# Fitting an antibody to a DUF2285 protein

How can one antibody surface suit both a flexible-looking loop and helices studded with charge? The site on this DUF2285 domain-containing protein from Sphingomonadaceae offers exposed backbone, small nonpolar patches, and acidic and basic side chains close together. A binder must cover the greasy parts without stranding polar groups away from water.

Target sequence: MRIKMSEVMDVAPGVGTSVTDYDRRHLALYAALLDADAAQTCWREAAATLMHLDPSNEKAEVCWKSHLERARWIVGDGLADAVAMFGSGSASSA

Starting antibody variable domains: VH: EVQLQQSGPELVKPGASVKMSCKASGYTSKSKIIHWVKQKPGQGLEWIGFIYIDTEVTKYNEKFKGKATLTSDKSSSTAYMELSSLTSKDSAVYYCARFRAGDSSQSYWGQGTTLTVSS VL: DVLMTQTPLSLPVSLGDQASISCRSSQSLLDSNGNNNLEWYLQKPGQSPKLLIYKASNLASGVPDRFSGSGSGTDFTLKISRVEAEDLGVYYCFQANENTVTFGGGTKLEIK

Here is the predicted structure of the unmutated complex.
């Protein structure tokens, strides 16, 4: 099962009140980041393998960290909004 | 229940820096986001930015880049904001807040820290 | 950036009057779920802001039903059916999108 990669922003968008279309497009990435974090995968490996980032680039850690925090928000504070948004018809993803 | 306790009032001279704190308690989520908001005397509310306490992921309102620096201490669950090169325009009450999200009908605000910049 | 414009800036009332406050955003606040992501806050003198209404029309916990919110897209209204002394203060509309948080300029509700 391969993660479908859409454009990944340098810093995950969202200010912590609602779920966005960006989140909808990156749910598979968020799940993979949470799994890698639970498995204690080092961030350099997660960034390289899951996000296709160069870990020596100074922006790579910020990109990984912000997307991980966004993923954590989605499954925590944002969960009700995520269920409402995705339960109502995210048919375009496989 | 979430509570945000801010540090006390500050009186400083122009050109100095100040660092104020916001201690968060009572949260059950690992996503510990804290927003900062400025309010000049008799004026409205202005968003400065946010920080996640555990990871120090930050985002700034462009207007406050170079003025405000957000940091945190995970072990004490405390967010910090440093304001640099102070002028009288920085005199304000500064709030930390955790905005409403998801199905919550609650938003949580600190009591505010009053900063006075006086020659 | 999303601009939030409130009117009026000051709203003098007598106790028991109906009050109406308008907020206009420069961009639609309607999301793909059909929610209007607009909040209303009240700041009483000497206090921190307190959430009154979220998603344009939902009352926050503990808010009396004399408050109501309406509107969609870019135009929103807060109404107080019968103003009480505890309702006095400054009202702010609020939005948070992918990039920024914006407050309206505020509406001061005061006794005439």
């Amino acid at each position: 099962m391969r993660i479908k990669m859409s454009e990944v922003m340098d810093v995950a968008p969202g200010v912590g009140t609602s779920v966005t279309d960006y989140d909808r497009r990156h749910l598979a990435l968020y799940a993979a980041l949470l799994d890698a974090d639970a498995a204690q995968t080092c961030w350099r490996e997660a960034a390289a393998t899951l996000m296709h980032l160069d870990p020596s680039n100074e922006k790579a850690e910020v990109c990984w960290k912000s997307h991980l925090e966004r993923a954590r928000w989605i499954v925590g504070d944002g969960l009700a909004d995520a269920v409402a948004m995705f339960g109502s018809g995210s048919a375009s993803s496989a | 229940e979430v509570q945000l306790q801010q540090s006390g009032p500050e009186l400083v001279k122009p050109g100095a820096s100040v660092k104020m704190s916001c201690k968060a308690s009572g949260y059950t989520s690992k996503s510990k986001i804290i927003h900062w908001v400025k309010q000049k005397p008799g004026q409205g509310l202005e968003w400065i930015g946010f920080i996640y306490i555990d990871t120090e992921v930050t985002k700034y309102n462009e207007k406050f880049k170079g003025k405000a620096t957000l940091t945190s201490d995970k072990s004490s669950s405390t967010a910090y904001m440093e304001l640099s090169s102070l002028t009288s325009k920085d005199s304000a009450v500064y709030y930390c807040a955790r905005f409403r999200a998801g199905d919550s009908s609650q938003s949580y605000w600190g009591q505010g820290t009053t900063l006075t910049v006086s020659s | 950036d999303v601009l939030m414009t409130q009117t009026p800036l000051s709203l003098p009332v007598s106790l028991g009057d109906q009050a109406s406050i308008s907020c206009r955003s420069s961009q639609s606040l309607l999301d793909s779920n059909g929610n209007n992501n607009l909040e209303w806050y009240l700041q009483k003198p000497g206090q921190s802001p307190k959430l009154l209404i979220y998603k344009a029309s939902n009352l926050a916990s503990g808010v009396p039903d004399r408050f109501s919110g309406s509107g969609s897209g870019t135009d929103f209204t807060l109404k107080i059916s019968r103003v009480e002394a505890e309702d006095l203060g400054v009202y702010y509309c609020f939005q948070a999108n992918e990039n920024t948080v914006t407050f309206g300029g505020g509406t001061k509700l005061e006794i005439k």

Numbering runs sequentially along each chain, and CDRs are the antibody's binding loops. Every structure and binding outcome here is a computer prediction, not a measurement. Each step mutates the parent, the best design up to that point.

## Step 1

What does glutamate in place of light-chain Val101, in CDR-L3, do to binding?

The variant is predicted to bind far more weakly and is dropped. Valine only grazes the target's Val15, and with glutamate no reliable complex emerges. A longer, charged side chain may be hard to accommodate beside that nonpolar residue.

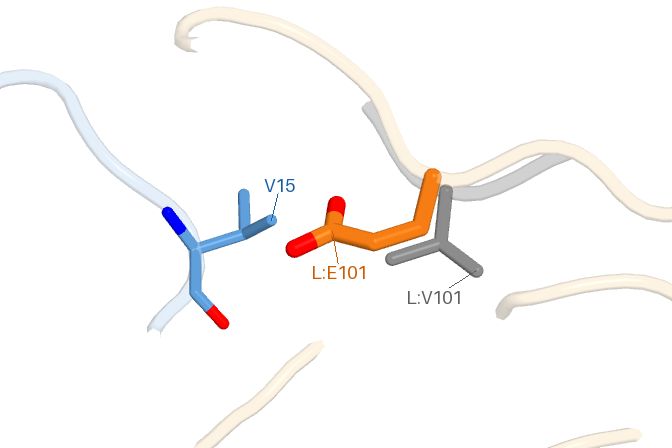
Glutamate in place of light-chain Val101, overlaid on the parent's pose near target Val15, with the old side chain gray, the new one orange and the target blue. Dashes in these pictures mark polar contacts in a single prediction; the text follows the consensus of the predictions, so the two can differ.

## Step 2

How does histidine in place of heavy-chain Arg98, in CDR-H3, fare?

Predicted binding tightens, and this becomes the parent. Arginine's salt bridge with the target's Asp77 gives way to a faint contact. However, heavy-chain Ser29 gains a hydrogen bond to Asp77, and heavy-chain Phe99 and Ala101 settle against the target's Thr17. The shorter side chain may let the loops seat better, outweighing the lost charge pair.

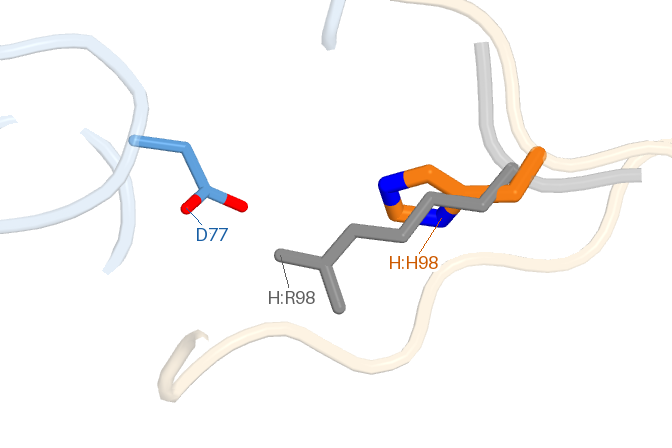
Histidine in place of heavy-chain Arg98, with target Asp77.

## Step 3

What follows from leucine in place of heavy-chain Phe50 (CDR-H2) and isoleucine in place of light-chain Asn33 (CDR-L1)?

The pair is predicted to bind more tightly, and both mutations are kept. Leucine covers the target's Val15, as phenylalanine does. Isoleucine gives up asparagine's hydrogen bonds to the backbone of target Asp81 and Met85, but lies against Asp81, Ala84 and Met85, a partly nonpolar patch that plausibly suits it.

Heavy-chain Lys59 gains a hydrogen bond to the target's Ala12 backbone, while light-chain Ser32 and Val101 lose contacts with target Asp21 and Val15, respectively. Neither mutation can be credited alone.

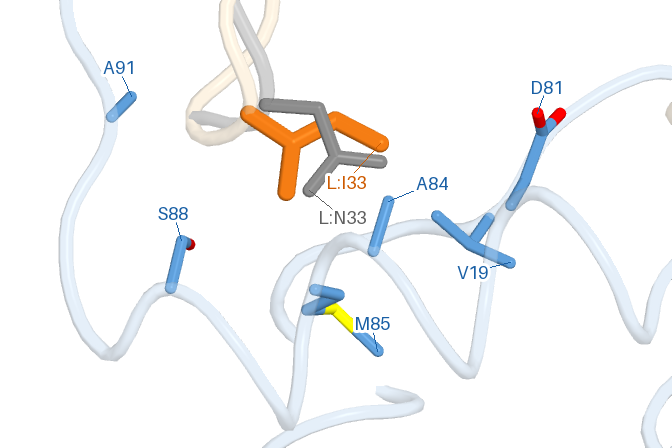
Isoleucine in place of light-chain Asn33, with target residues including Asp81, Ala84 and Met85.

## Step 4

What happens with alanine in place of heavy-chain Thr55 (CDR-H2) and aspartate in place of light-chain Asn35 (CDR-L1)?

Much weaker binding is predicted, so the parent stays. Threonine rests on the target's Lys65 and Glu69 and hydrogen-bonds to the latter, while asparagine brushes target Asp81. The variant has no dependable pose. Losing the hydroxyl could hurt, as could putting one acid beside another.

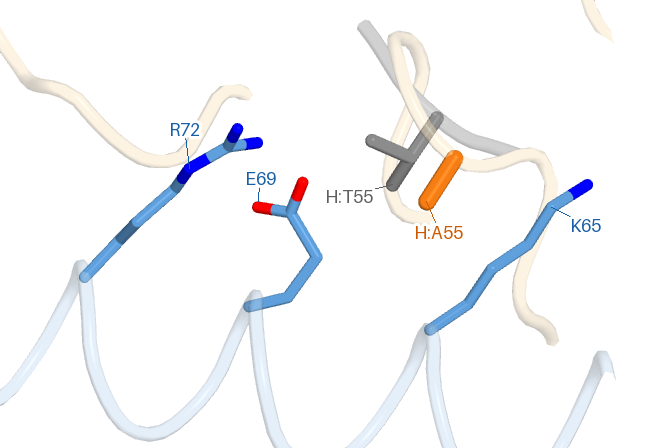
Alanine in place of heavy-chain Thr55, with target Lys65, Glu69 and Arg72.

## Step 5

What is the effect of serine in place of light-chain Leu30, in CDR-L1?

Predicted binding is essentially unchanged, and leucine stays. Neither side chain touches the target consistently. Nearby, light-chain Asp31 gains contact with target Met85 and light-chain Ser32 loses a hydrogen bond to target Arg24, shifts that may offset each other.

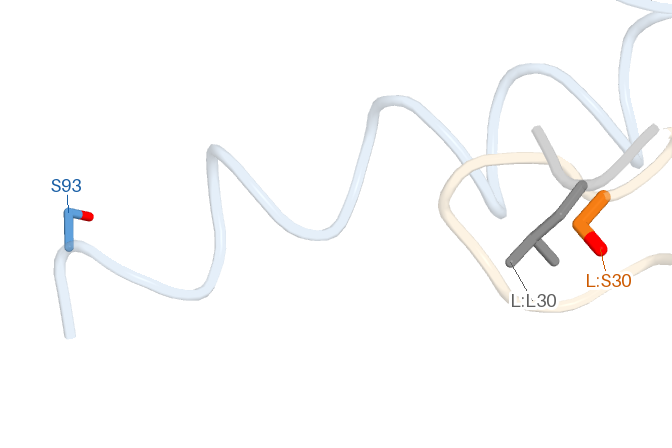
Serine in place of light-chain Leu30, with target Ser93.

## Step 6

How does the design respond to asparagine in place of heavy-chain Tyr52 (CDR-H2) and tyrosine in place of light-chain Asn35 (CDR-L1)?

It is predicted to bind far more weakly, and both are discarded. In the parent, Tyr52 leans on the target's Glu69 and Asn35 hardly reaches target Asp81. The variant cannot be placed with confidence. One mutation removes a broad packing surface and the other adds bulk, and either could be responsible.

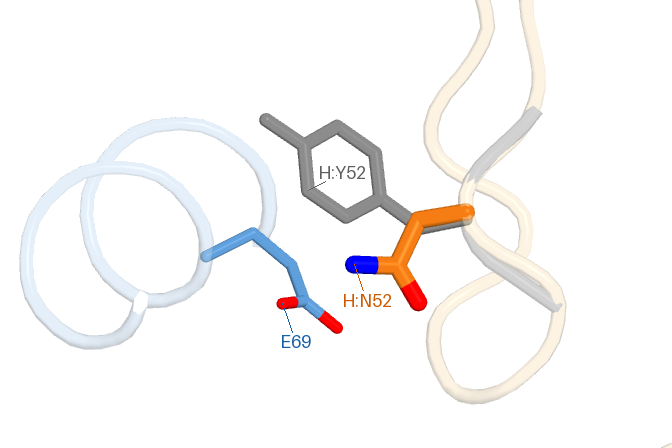
Asparagine in place of heavy-chain Tyr52, overlaid on the parent's pose near target Glu69.

## Step 7

What comes of serine in place of heavy-chain Gly102 (CDR-H3) and glycine in place of light-chain Ala96 (CDR-L3)?

This variant is predicted to bind more tightly and takes over as the parent. Gly102 only skims the target's Thr17, Asp77 and Asp81, whereas serine hydrogen-bonds to the Asp77 backbone and nestles against target Gly78 and Asp81. At light-chain position 96, packing on Thr17 is replaced by a backbone hydrogen bond to it.

Light-chain Phe94 also gains contact with Thr17, and light-chain Val101 returns to target Val15. Adding a small polar group and removing a methyl may both improve the fit, though their shares are unknown.

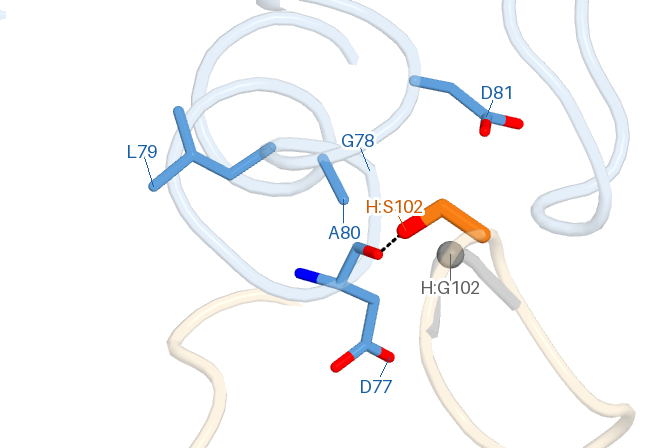
Serine in place of heavy-chain Gly102, with target Asp77 through Asp81.

## Step 8

What about lysine in place of heavy-chain Thr55 (CDR-H2) and tyrosine in place of heavy-chain Ser102 (CDR-H3)?

Predicted binding weakens sharply, and neither is kept. The parent's residues hydrogen-bond to the target's Glu69 and Asp77 backbone, respectively, but the variant finds no convincing pose. Lysine could in principle pair with Glu69, yet it would also approach target Lys65, and tyrosine may be too large for serine's niche.

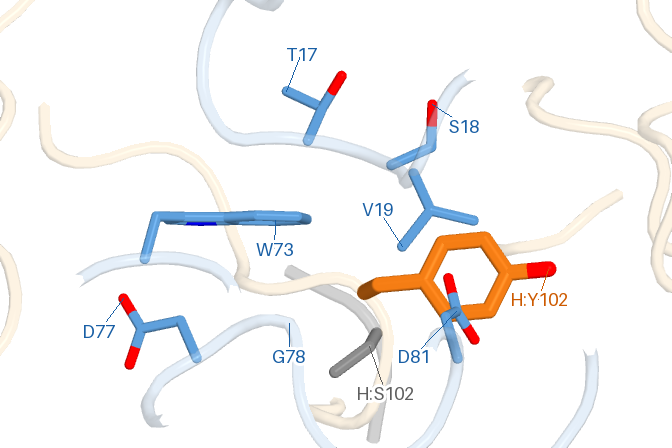
Tyrosine in place of heavy-chain Ser102, overlaid on the parent's pose near target Thr17, Asp77, Gly78 and Asp81.

## Step 9

What does glutamine in place of light-chain Asn37, in CDR-L1, bring?

The variant is predicted to bind about as well as the parent, which is retained. The longer amide turns a glancing contact with target Ser18 into packing, while heavy-chain Thr55 trades packing on target Lys65 for a backbone hydrogen bond. The extra reach apparently adds little.

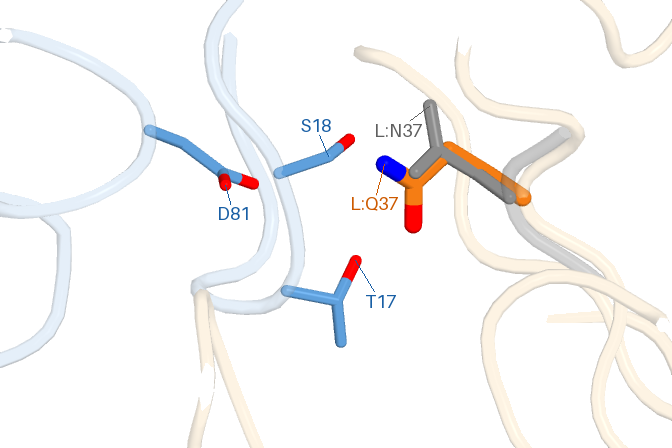
Glutamine in place of light-chain Asn37, with target Thr17, Ser18 and Asp81.

## Step 10

How do threonine in place of heavy-chain Ser105 (CDR-H3) and asparagine in place of light-chain Ser32 (CDR-L1) fare?

Predicted binding holds level, and the parent stands. Position 105 makes no lasting target contact either way. Asparagine hydrogen-bonds to the target's Asp21, which serine scarcely reaches, but heavy-chain Ser102 slips off target Gly78. An exposed hydrogen bond may gain little because water already satisfies both partners.

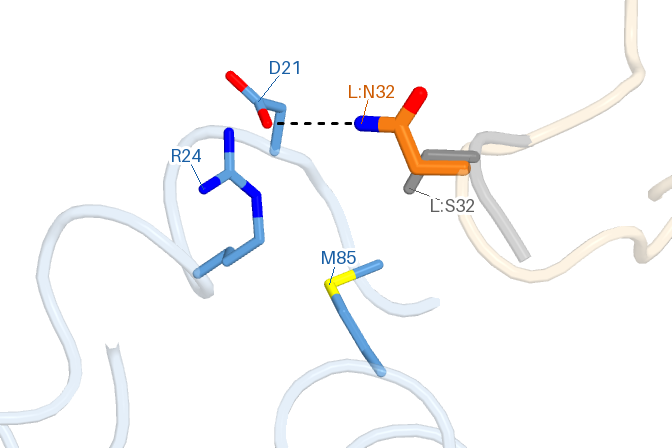
Asparagine in place of light-chain Ser32, with target Asp21, Arg24 and Met85.

## Step 11

What results from arginine in place of heavy-chain Lys30 (CDR-H1) and proline in place of heavy-chain Asp103 (CDR-H3)?

There is no clear change in predicted binding, so neither is adopted. Like lysine, arginine lies against the target's Arg72. It adds a salt bridge to target Asp37 but brings its charge close to that of Arg72. Proline loses aspartate's contact with target Ala80, and heavy-chain Ser102 shifts from target Gly78 and Asp81 toward Asp77. Gains and losses may cancel.

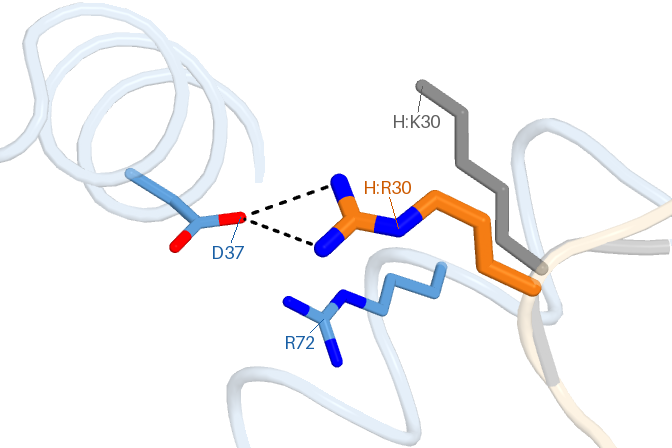
Arginine in place of heavy-chain Lys30, with target Asp37 and Arg72.

## Step 12

What happens with tyrosine in place of heavy-chain Ser102 (CDR-H3) and alanine in place of light-chain Glu98 (CDR-L3)?

The pair is predicted to bind much more weakly and is set aside. In the parent, serine fits against target Asp77, Gly78 and Asp81, while glutamate touches target Pro13 and Thr20 and bonds backbone to backbone with Gly14. No trustworthy pose remains. Tyrosine may crowd the site, and alanine, though able to make the backbone bond, offers less packing surface.

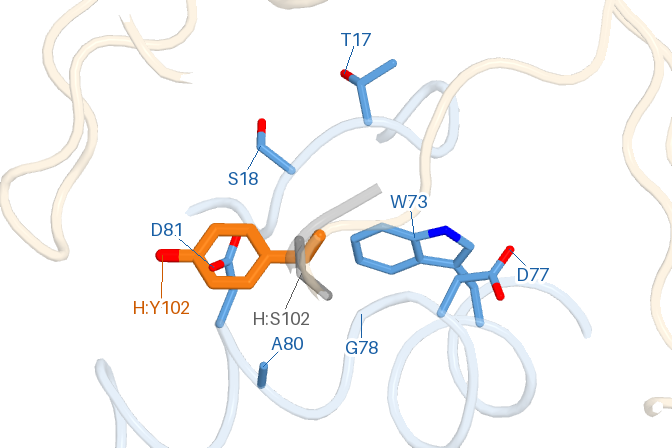
Tyrosine in place of heavy-chain Ser102, overlaid on the parent's pose near target Asp77, Gly78, Ala80 and Asp81.

## Step 13

What is the effect of leucine in place of heavy-chain Phe99 (CDR-H3) and glycine in place of light-chain Ile33 (CDR-L1)?

Far weaker binding is expected, leaving the parent in place. Phenylalanine covers the target's Thr17, and isoleucine its Ala84 and Met85, whereas the variant's placement is uncertain. Both mutations shrink nonpolar side chains, which probably costs packing at one patch or both.

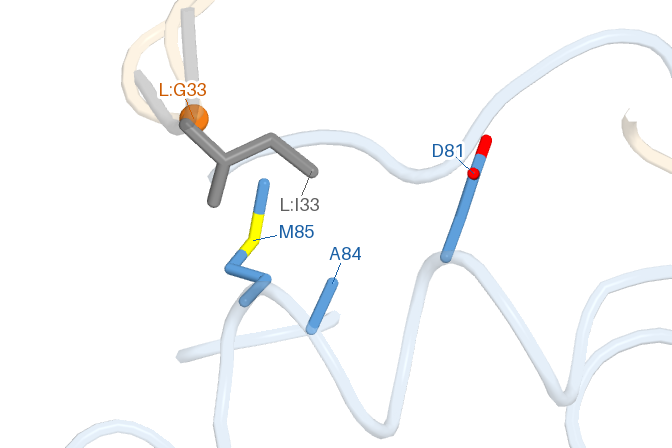
Glycine in place of light-chain Ile33, overlaid on the parent's pose near target Asp81, Ala84 and Met85.

## Step 14

How does tryptophan in place of light-chain Val101, in CDR-L3, fare?

It is predicted to bind far more weakly, and valine stays. Valine sits against the target's Val15, while tryptophan yields no reliable complex. Since glutamate also does poorly here, the position seems to need a compact side chain, and hydrophobicity alone is not enough.

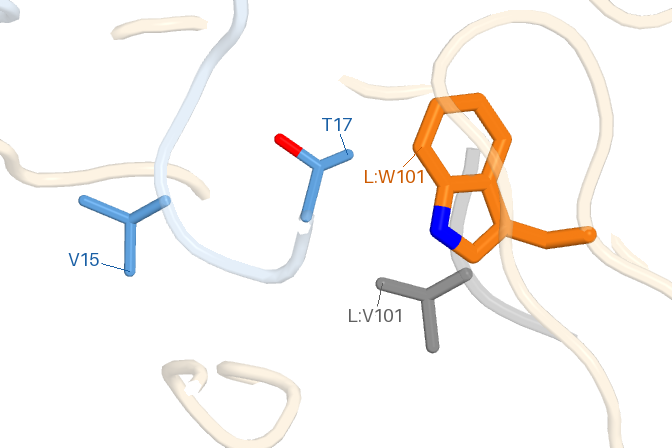
Tryptophan in place of light-chain Val101, with target Val15 and Thr17.

## Step 15

What follows from lysine in place of heavy-chain Ser31 (CDR-H1) and serine in place of heavy-chain His98 (CDR-H3)?

Predicted binding falls steeply, so both are rejected. In the parent, Ser31 tucks against the target's Arg72 and Trp73, and His98 now hydrogen-bonds to its Asp77. The variant has no well-defined pose. Lysine may crowd or repel Arg72, and serine may be too short to reach Asp77.

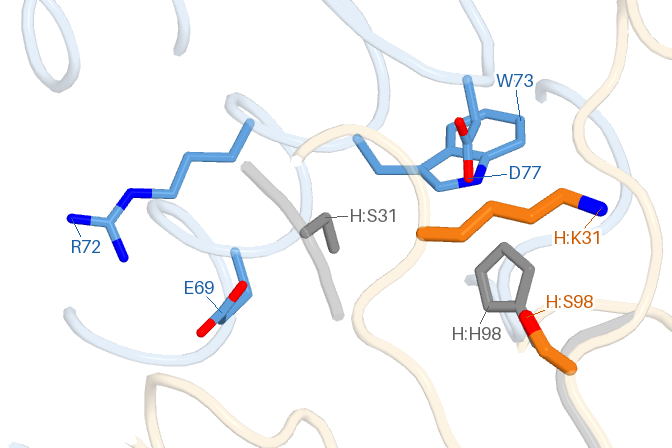
Lysine in place of heavy-chain Ser31 and serine in place of heavy-chain His98, overlaid on the parent's pose near target Arg72, Trp73 and Asp77.

## Step 16

What comes of valine in place of heavy-chain Thr55 (CDR-H2) and asparagine in place of heavy-chain Ser102 (CDR-H3)?

The variant is predicted to bind much more weakly and is not carried forward. Valine keeps threonine's packing on target Lys65 and Glu69 but cannot hydrogen-bond to Glu69. Asparagine loses serine's bond and packing, only brushing target Asp77. Heavy-chain Arg100 gains a bond to the target's Thr17 backbone, while heavy-chain Val57 leaves Lys65. The two small hydroxyl side chains look valuable, though neither is tested alone.

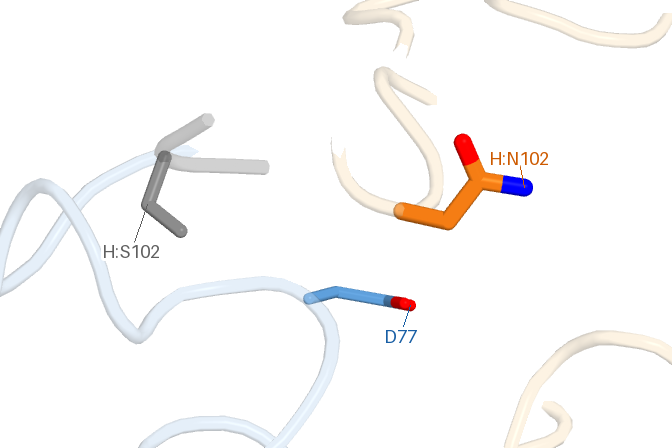
Asparagine in place of heavy-chain Ser102, with the parent overlaid on the new pose near target Asp77.

## Step 17

What about tryptophan in place of heavy-chain Tyr52 (CDR-H2) and glutamine in place of heavy-chain Arg100 (CDR-H3)?

A large loss of binding is predicted, and the parent is kept. Tyrosine rests on target Glu69 and arginine just touches target Gly16 and Thr17, but the variant cannot be positioned reliably. Tyrosine's particular shape may matter, though these sparse contacts do not explain the loss.

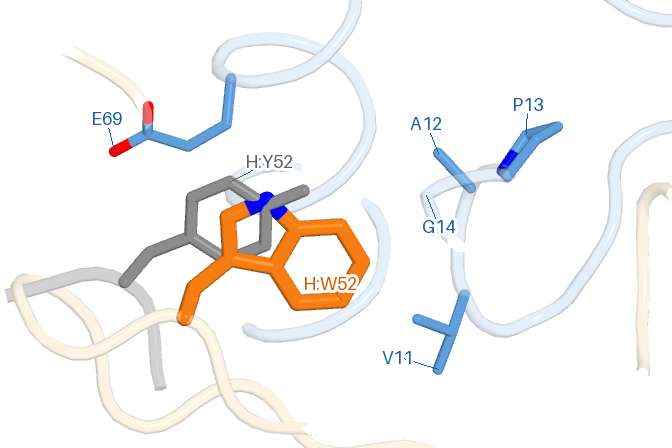
Tryptophan in place of heavy-chain Tyr52, with target Val11 through Gly14 and Glu69.

## The best design and what the target favors

The best design comes from step 7 and is predicted to bind far more tightly than the start, with a confidently modelled interface. It carries heavy-chain Leu50, His98 and Ser102 and light-chain Ile33 and Gly96.

Final sequences: VH: EVQLQQSGPELVKPGASVKMSCKASGYTSKSKIIHWVKQKPGQGLEWIGLIYIDTEVTKYNEKFKGKATLTSDKSSSTAYMELSSLTSKDSAVYYCAHFRASDSSQSYWGQGTTLTVSS VL: DVLMTQTPLSLPVSLGDQASISCRSSQSLLDSIGNNNLEWYLQKPGQSPKLLIYKASNLASGVPDRFSGSGSGTDFTLKISRVEAEDLGVYYCFQGNENTVTFGGGTKLEIK

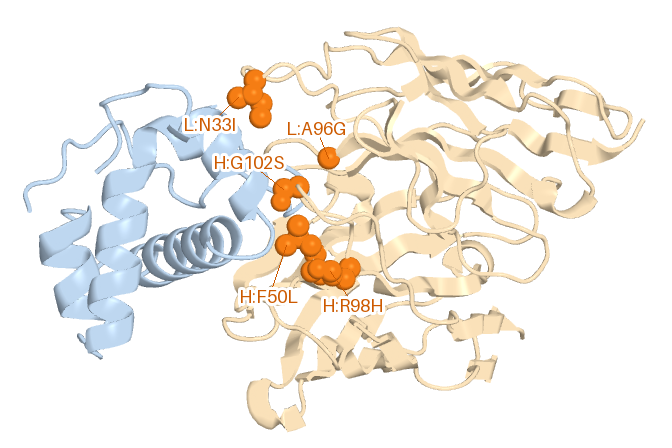
The final complex, with the target pale blue, the binder pale orange and side chains that differ from the start as orange spheres.

Along the target's loop, the predictions favor close packing and backbone hydrogen bonds. Heavy-chain His35 and Leu50 and a compact light-chain Val101 surround target Val15, while heavy-chain Phe99 and light-chain Phe94 cover target Thr17, with light-chain Gly96 bonding to it. Heavy-chain His35 and Lys59 and light-chain Glu98 bond to the loop's backbone.

Across the rest of the site, they favor small hydroxyl side chains at heavy-chain positions 55 and 102, facing target Glu69 and the Asp77 backbone, and histidine over arginine at heavy-chain 98. Heavy-chain Tyr52 rests on Glu69, and the small heavy-chain Ser31 and Ala101 fit against target Trp73. Light-chain Lys55 pairs with target Asp81, and nonpolar light-chain Ile33 covers target Ala84 and Met85. Many of these preferences rest on paired mutations or modelled contacts alone.

Extra polar contacts at the rim bring no clear predicted gain. The predictions argue most directly against bulk or negative charge at light-chain 101 and, more tentatively, against enlarging heavy-chain Ser31 or Ser102, replacing heavy-chain Tyr52 or Thr55, or stripping the nonpolar cover from the target's Thr17 and Met85.